The target was indole-3-glycerol-phosphate synthase from an unclassified Sulfurospirillum.

Target sequence: MIILGHKFFEHEKLYTVSSFEQIKNTPTNSTLLLNFQETDILNFIKDLKENSISFALEVQSIKELIFANSFGAKFILIEEFLAIDAQKIANEYLFDSKILVKINSEEEIEKFALLGIDGVVFNEAIC

Starting minibinder: MNFEQILGRLSRAGSKLFTFNIRVKNGLGLSKEEVLAAFDGFAEALEEVKRLAEENRSNMSEEQYDYIIRKADEKLAKAAEYKREAQ

Modelled complex:
């Protein structure tokens, strides 16, 4: 299970950006965090892929989840509302992308581990 | 607006709140008054998400509506907590 933003683990931080210019303000070799619903997101993703830049995508539906995997997102961040369906789809279609549920409590780790979710992310990992 | 669009607004508003609070704790160069006003602005954005959910209730299930309201209220409580800590 992947766990981002917990004090017990050295962990990857996800740096929120909405434009290519904002990348210069992020640490070298960091994973960027995009929201699928941002304006002009497809052109931004094309630019990231052309530059071999790792990115995560926050999504709000199963449709967006499917597109995020096809775009080559390293991580797909979801609300817990979607967790079971998202992981079932990822398993059925053998996603390379890992599904991360946004959580705010350590007690939720066991819950999502028992559900077979790829990972969880705390707010502390989102910069 | 549908559930997915409102959920996206909720998510972005939450991320801005949490990111701003991290910057405040790391020594953001703003006055105390500017910091408190910013937390008020984040709370207003979260209240707007709740109003959008209410206005668009017919476009979502009861479970979807309740989820938006619950998650918005959780973030509003955090905004109030962060504001108190900044005083």
């Amino acid at each position: 299970m992947i766990i981002l933003g917990h004090k017990f683990f050295e962990h990857e931080k996800l740096y929120t950006v909405s434009s290519f210019e904002q990348i210069k303000n992020t640490p070298t070799n960091s994973t960027l965090l995009l929201n699928f619903q941002e304006t002009d997101i497809l052109n931004f993703i094309k630019d990231l892929k052309e530059n071999s830049i790792s990115f995560a995508l926050e999504v709000q539906s199963i449709k967006e989840l499917i597109f995020a995997n096809s775009f080559g997102a390293k991580f797909i961040l979801i609300e817990e509302f979607l967790a079971i369906d998202a992981q079932k789809i990822a398993n059925e279609y053998l996603f390379d992308s890992k599904i991360l549920v946004k959580i705010n409590s350590e007690e939720e780790i066991e819950k999502f581990a028992l559900l077979g979710i790829d990972g969880v992310v705390f707010n502390e990992a989102i910069c | 607006m549908n559930f997915e669009q409102i959920l996206g607004r909720l998510s972005r508003a939450g991320s801005k709140l949490f990111t701003f609070n991290i910057r405040v704790k790391n020594g953001l160069g703003l006055s105390k008054e500017e910091v408190l006003a910013a937390f008020d602005g984040f709370a207003e954005a979260l209240e707007e998400v709740k109003r959008l959910a209410e206005e668009n209730r017919s476009n979502m299930s009861e479970e979807q509506y309740d989820y938006i309201i619950r998650k918005a209220d959780e973030k509003l409580a955090k905004a109030a907590e962060y504001k108190r800590e900044a005083q």

All structures and outcomes were computed rather than measured, with effects on binding judged from the predicted interfaces.

The first design, F18N/T19A in binder helix 1, ranked higher than the start and became the current lead. F18 had rested against target N123; asparagine kept that contact and added hydrogen bonds to the target backbone at N123 and I126. A19 lay against target C127, as threonine had. Pairing an amide with the backbone plausibly helped, although neither mutation was tested alone.

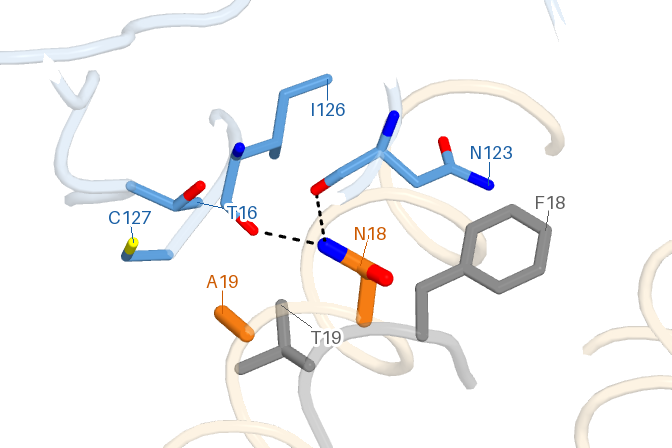
F18N/T19A near target T16, N123, I126 and C127, with old side chains gray, new ones orange and target residues blue. Here and below, any dashes link polar atoms that lie close in one sampled model; the description keeps to bonds found in a majority of the models.

E4N/Y67W came out far behind the current lead in the prediction. E4, in helix 1, had touched target S61, while Y67, in helix 3, had hydrogen-bonded to target E79 and lain along E79, E80 and F81. The mutant could not be placed reliably. Losing the tyrosine hydroxyl is one possible cause, but either mutation could have been responsible.

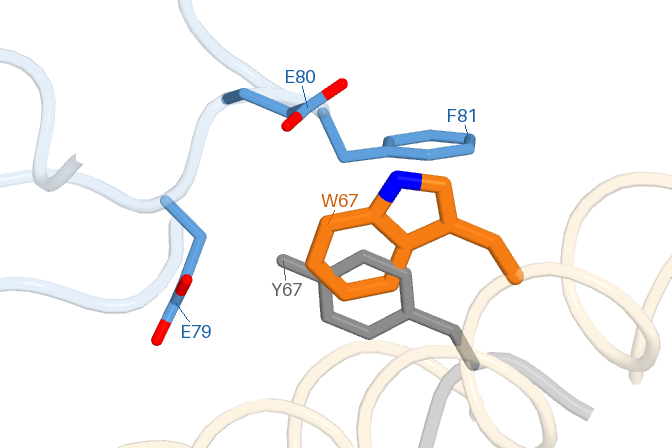
Y67W with target E79, E80 and F81.

E4D ranked lower. Aspartate preserved the charge and the hydrogen bond from the binder backbone to target Q37, but no longer packed against target S61. Glutamate's extra methylene probably supplied useful reach.

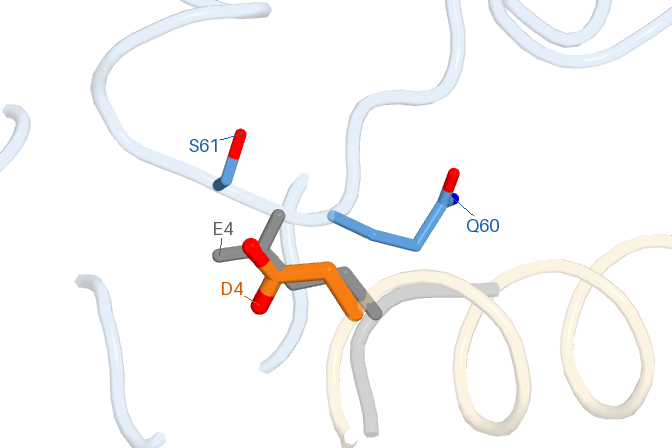
E4D with target Q60 and S61.

R12Q, in helix 1, ranked about level with the current lead and was not kept. Glutamine still leaned on target N35 and replaced the salt bridge to target E38 with a hydrogen bond. A neutral polar partner apparently served this carboxylate about as well as a charged one.

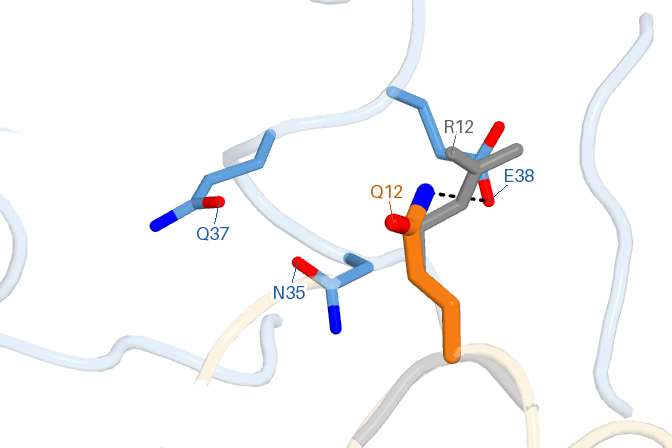
R12Q with target N35, Q37 and E38.

A19L/E74G was expected to be a weaker binder. Leucine only grazed target C127, where alanine had packed, and neighboring binder N18 lost its bond to the backbone of target N123. In helix 3, glycine removed a marginal contact with target N104. Crowding at position 19 or glycine's tendency to loosen a helix could explain the decline.

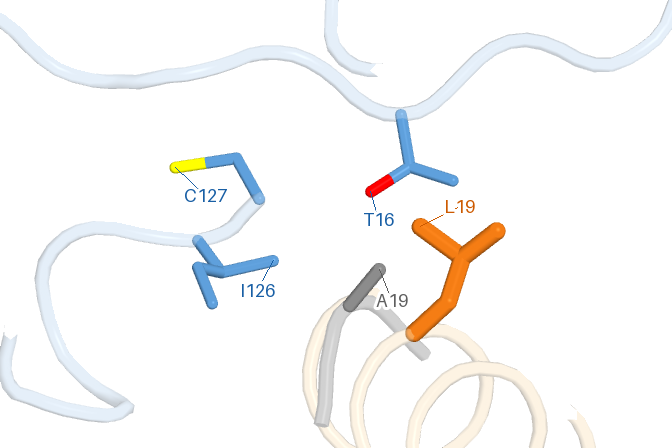
A19L with target T16, I126 and C127.

A19M/Y67L ranked far worse, and no dependable bound arrangement emerged. Methionine lengthened the small side chain that had faced target C127, while leucine removed the ring and hydroxyl that had engaged target E79 through F81. Either change might have spoiled the fit.

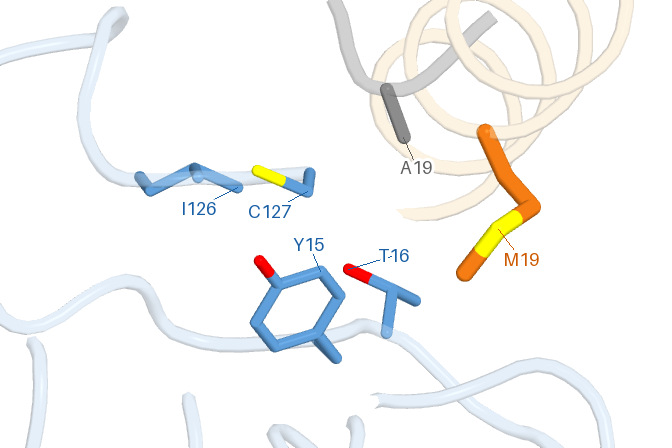
A19M with target Y15, T16, I126 and C127.

With L7F/G8K in helix 1, the design fell far behind in the prediction. L7 had sat against target Q60 and E79, and brushed-in G8 had only faint contact with target N35, Q37 and Q60. The mutant's placement was too uncertain to read new contacts, so crowding by the rigid phenyl ring or an awkward fit of lysine remained conjecture.

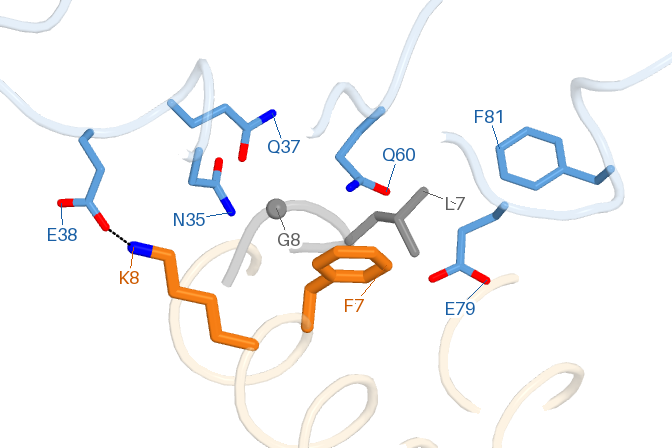
L7F/G8K with target N35, Q37, E38, Q60, E79 and F81.

I22N, farther along helix 1, ranked better and was carried forward. Isoleucine had rested on target C127, whereas asparagine hydrogen-bonded to the backbone of target I126. Binder N18 adjusted, exchanging its bonds to the target backbone for one to the side chain of target N123. The end of the target chain thus seemed to favor a partner able to satisfy its peptide groups.

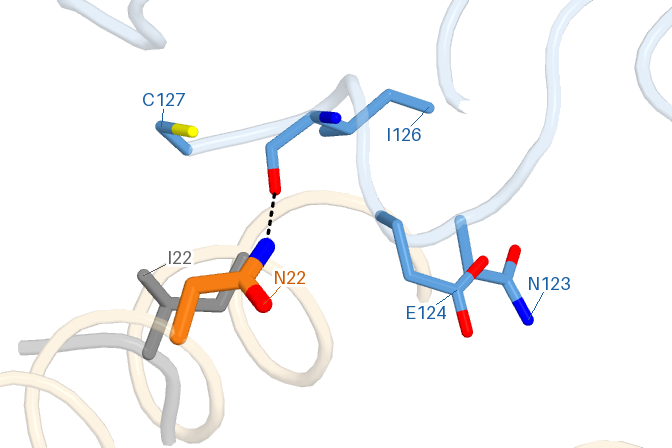
I22N with target N123, E124, I126 and C127.

Y82R, in helix 3, ranked lower than the new lead. Tyrosine had just reached target N123, and arginine found no lasting partner. A backbone-to-backbone hydrogen bond between binder A19 and target I126 also disappeared. The direct contacts explained little, so the effect may have been indirect.

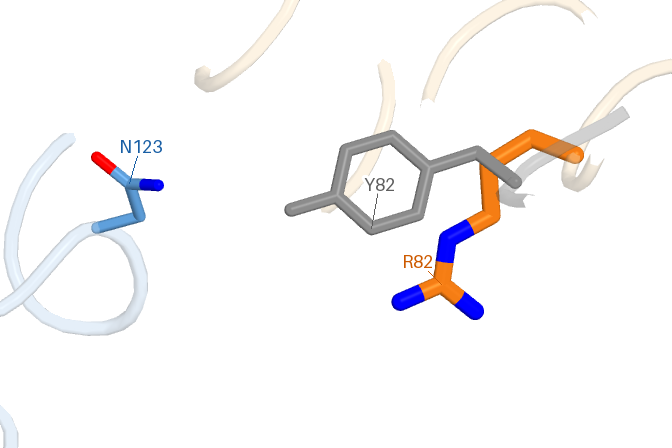
Y82R with target N123.

K71Y/E74N, also in helix 3, was expected to bind far more weakly. Tyrosine gave up lysine's salt bridge with target E80 and instead hydrogen-bonded to target E79 and K102. At position 74, a hydrogen bond to target N104 faded to a slight touch. The new bonds may have been poor compensation for the lost charge pair, though the mutations were not separated.

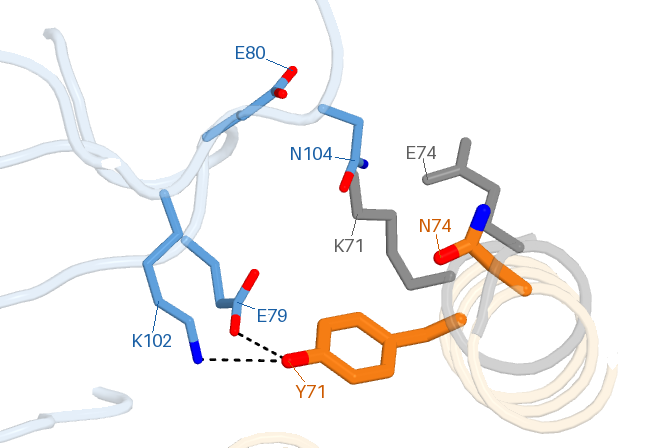
K71Y/E74N with target E79, E80, K102 and N104.

E4R/R12K ranked far lower. Binder E4 had contacted target Q37 and S61 while lying near the like charge of target E64, and R12 had rested on target N35. Reversing the charge at position 4 could in principle have relieved repulsion, but the prediction gave no trustworthy complex from which to learn what happened.

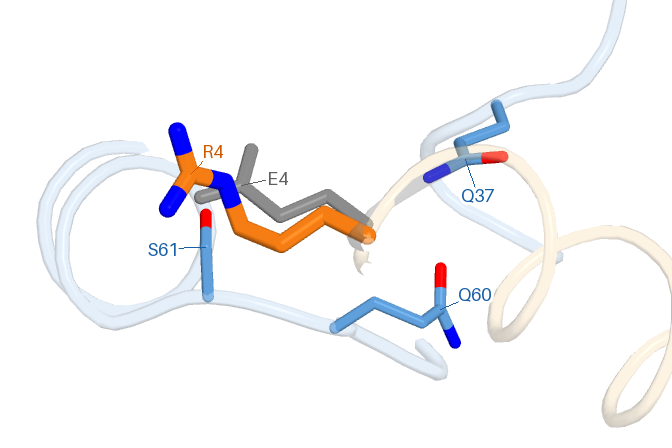
E4R with target Q37, Q60 and S61.

L76I/K78Q, in helix 3, came out ahead in the prediction and became the current lead. Neither residue at position 76 made sustained contact with the target, and position 78 only skimmed target N123 before and after. The contacts did not explain this gain.

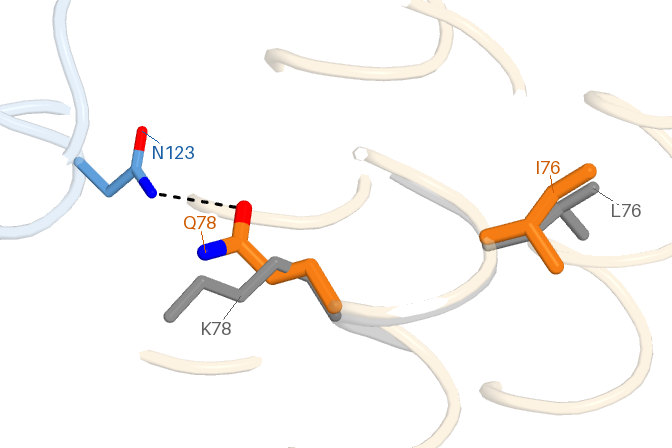
L76I/K78Q with target N123.

L7V/S11V ranked worse. The shorter V7 kept its contact with target Q60 but lost target E79. One helical turn away, S11 had hydrogen-bonded to target E58 and K102, whereas V11 pressed against target E58 and E79. Reduced reach and a nonpolar group set against carboxylates were both plausible costs.

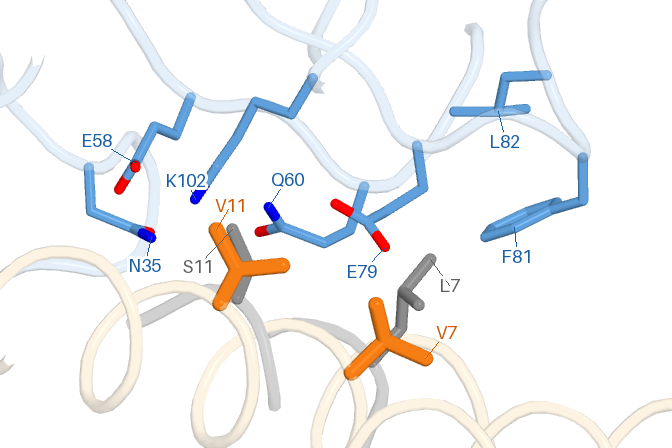
L7V/S11V with target residues including E58, Q60, E79 and K102.

The prediction put L7I/K71E far behind. Like valine, isoleucine at position 7 met target Q60 but not E79. E71 lost the salt bridge to target E80 and brought a negative charge close to target E79. Repulsion from this acidic patch probably contributed, although the altered branching at position 7 could also have mattered.

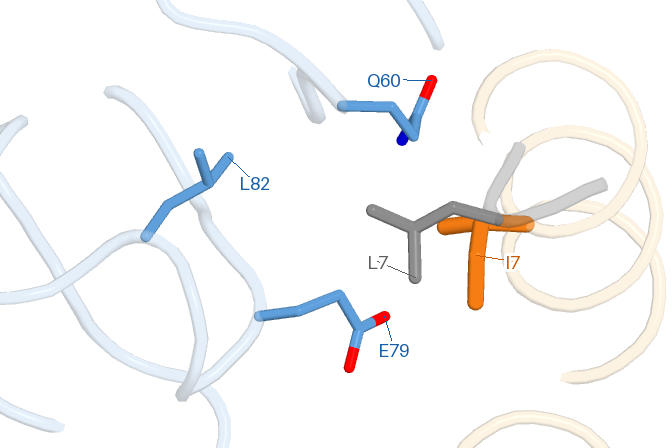
L7I with target Q60, E79 and L82.

A19F/N22L ranked far below the current lead. Phenylalanine still met target C127 but lost alanine's packing against target T16 and its backbone bond with target I126. Leucine, having no side-chain amide, forfeited N22's hydrogen bonds to the target backbone at N123 and I126. Hydrophobic bulk seemed a poor substitute for a close polar fit.

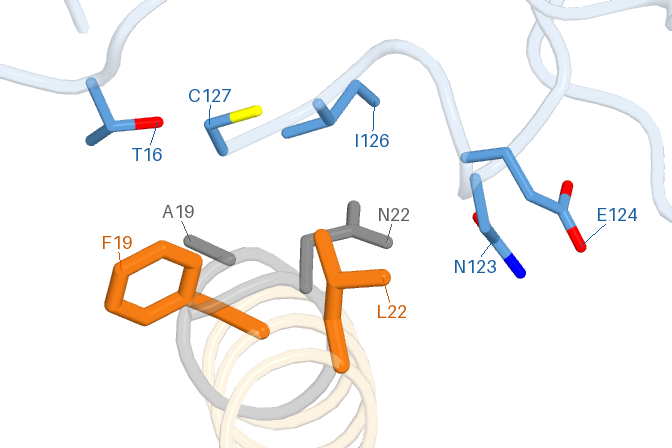
A19F/N22L with target T16, N123, E124, I126 and C127.

Q64L, in binder helix 3, was expected to be a much weaker binder. Both side chains lay against target F81, normally a reasonable partner for leucine. However, binder F3 lost its contact with that ring, L7 parted from target E79, and A19 lost its backbone bond with target I126. The mutation may have shifted how the whole binder sat.

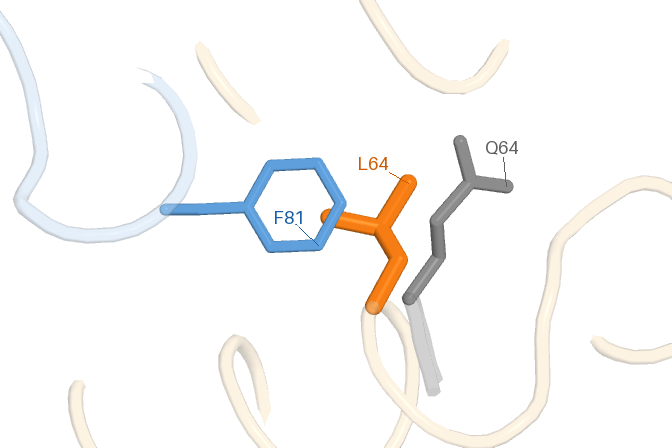
Q64L with target F81.

G14S/E74L left the ranking essentially unchanged and was not retained. Position 14, in helix 1, had no persistent target contact in either form. L74 settled against target N104, which glutamate had only grazed in this lead, and binder Q78 gained a hydrogen bond to the same residue. These additions brought no evident net benefit.

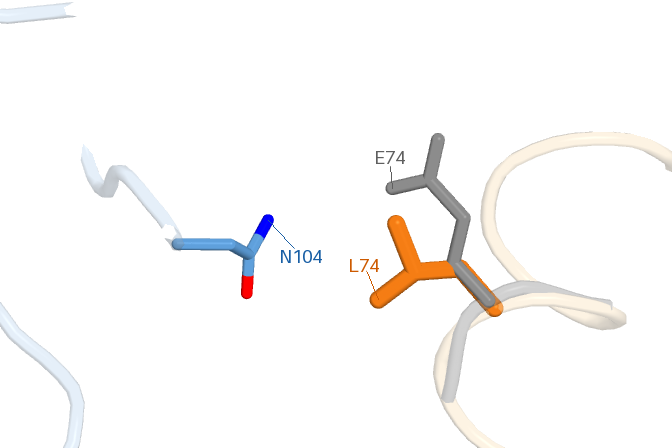
E74L with target N104.

G8R/S15T, in helix 1, ranked higher and took over as the current lead. Where glycine had scarcely made contact, arginine lay along target Q37 and Q60, hydrogen-bonded to Q60 and formed a salt bridge with target E64. T15 kept serine's bond to target E58 and added one to target K102, while binder S11 gained a bond to target E79. Both mutations plausibly improved the polar match, but their shares were unresolved.

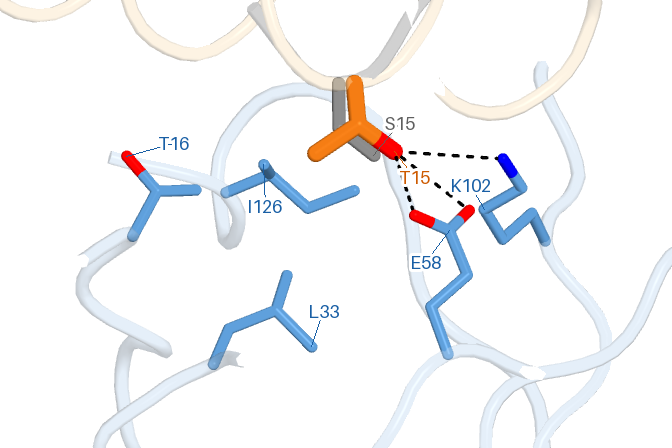
S15T with target T16, L33, E58, K102 and I126.

R8G/A19V came out behind in the prediction. Restoring glycine removed the salt bridge to target E64 and the hydrogen bond to target Q60. Valine kept alanine's contacts with target I126 and C127 and also reached target T16. The result fitted a useful role for R8, although a cost from valine could not be excluded.

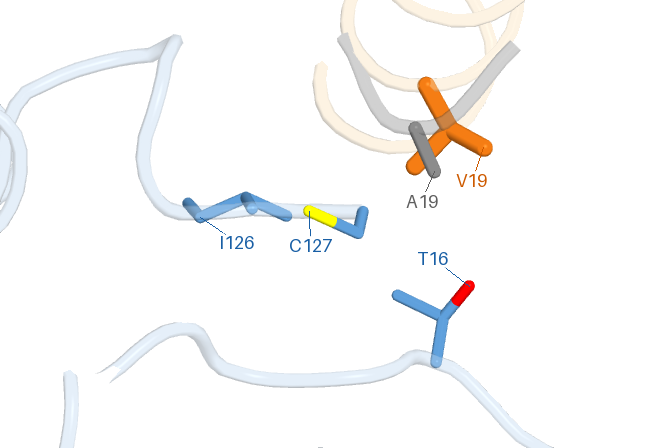
A19V with target T16, I126 and C127.

The best design overall carried G8R/S15T/F18N/T19A/I22N/L76I/K78Q. It ranked far above the start, and its interface was predicted with confidence.

Final sequence: MNFEQILRRLSRAGTKLNAFNNRVKNGLGLSKEEVLAAFDGFAEALEEVKRLAEENRSNMSEEQYDYIIRKADEKIAQAAEYKREAQ

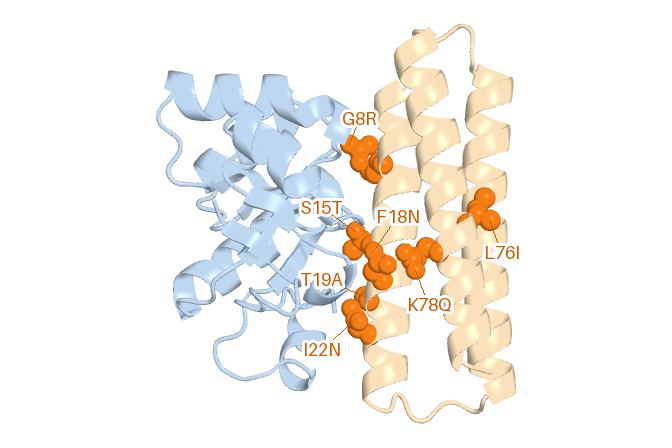
The final complex, with the target pale blue, the binder pale orange and side chains that differ from the start as orange spheres.

Against this target, the predictions favored a largely polar face on binder helix 1. Glutamate at position 4 reached target S61, arginine at 8 paired with target Q60 and E64, and small hydroxyl side chains at 11 and 15 met target E79, E58 and K102. Position 12 accepted arginine or glutamine opposite target E38. Asparagines at 18 and 22, with alanine at 19, suited the target's chain end from N123 to C127, the evidence being clearest for N22. Around target E79, E80 and F81, the favored arrangement kept binder F3, L7 and Q64 for packing, Y67 for its ring and hydroxyl, and K71 for its positive charge.

The predictions disfavored the single binder mutations E4D, Y82R and especially Q64L. Designs also fell behind when they replaced L7, Y67 or K71, enlarged A19, or made position 11 or 22 nonpolar, although those warnings came from paired mutations. In general, side chains matched to the target in reach, charge and hydrogen bonding fared better in the predictions than added hydrophobic bulk.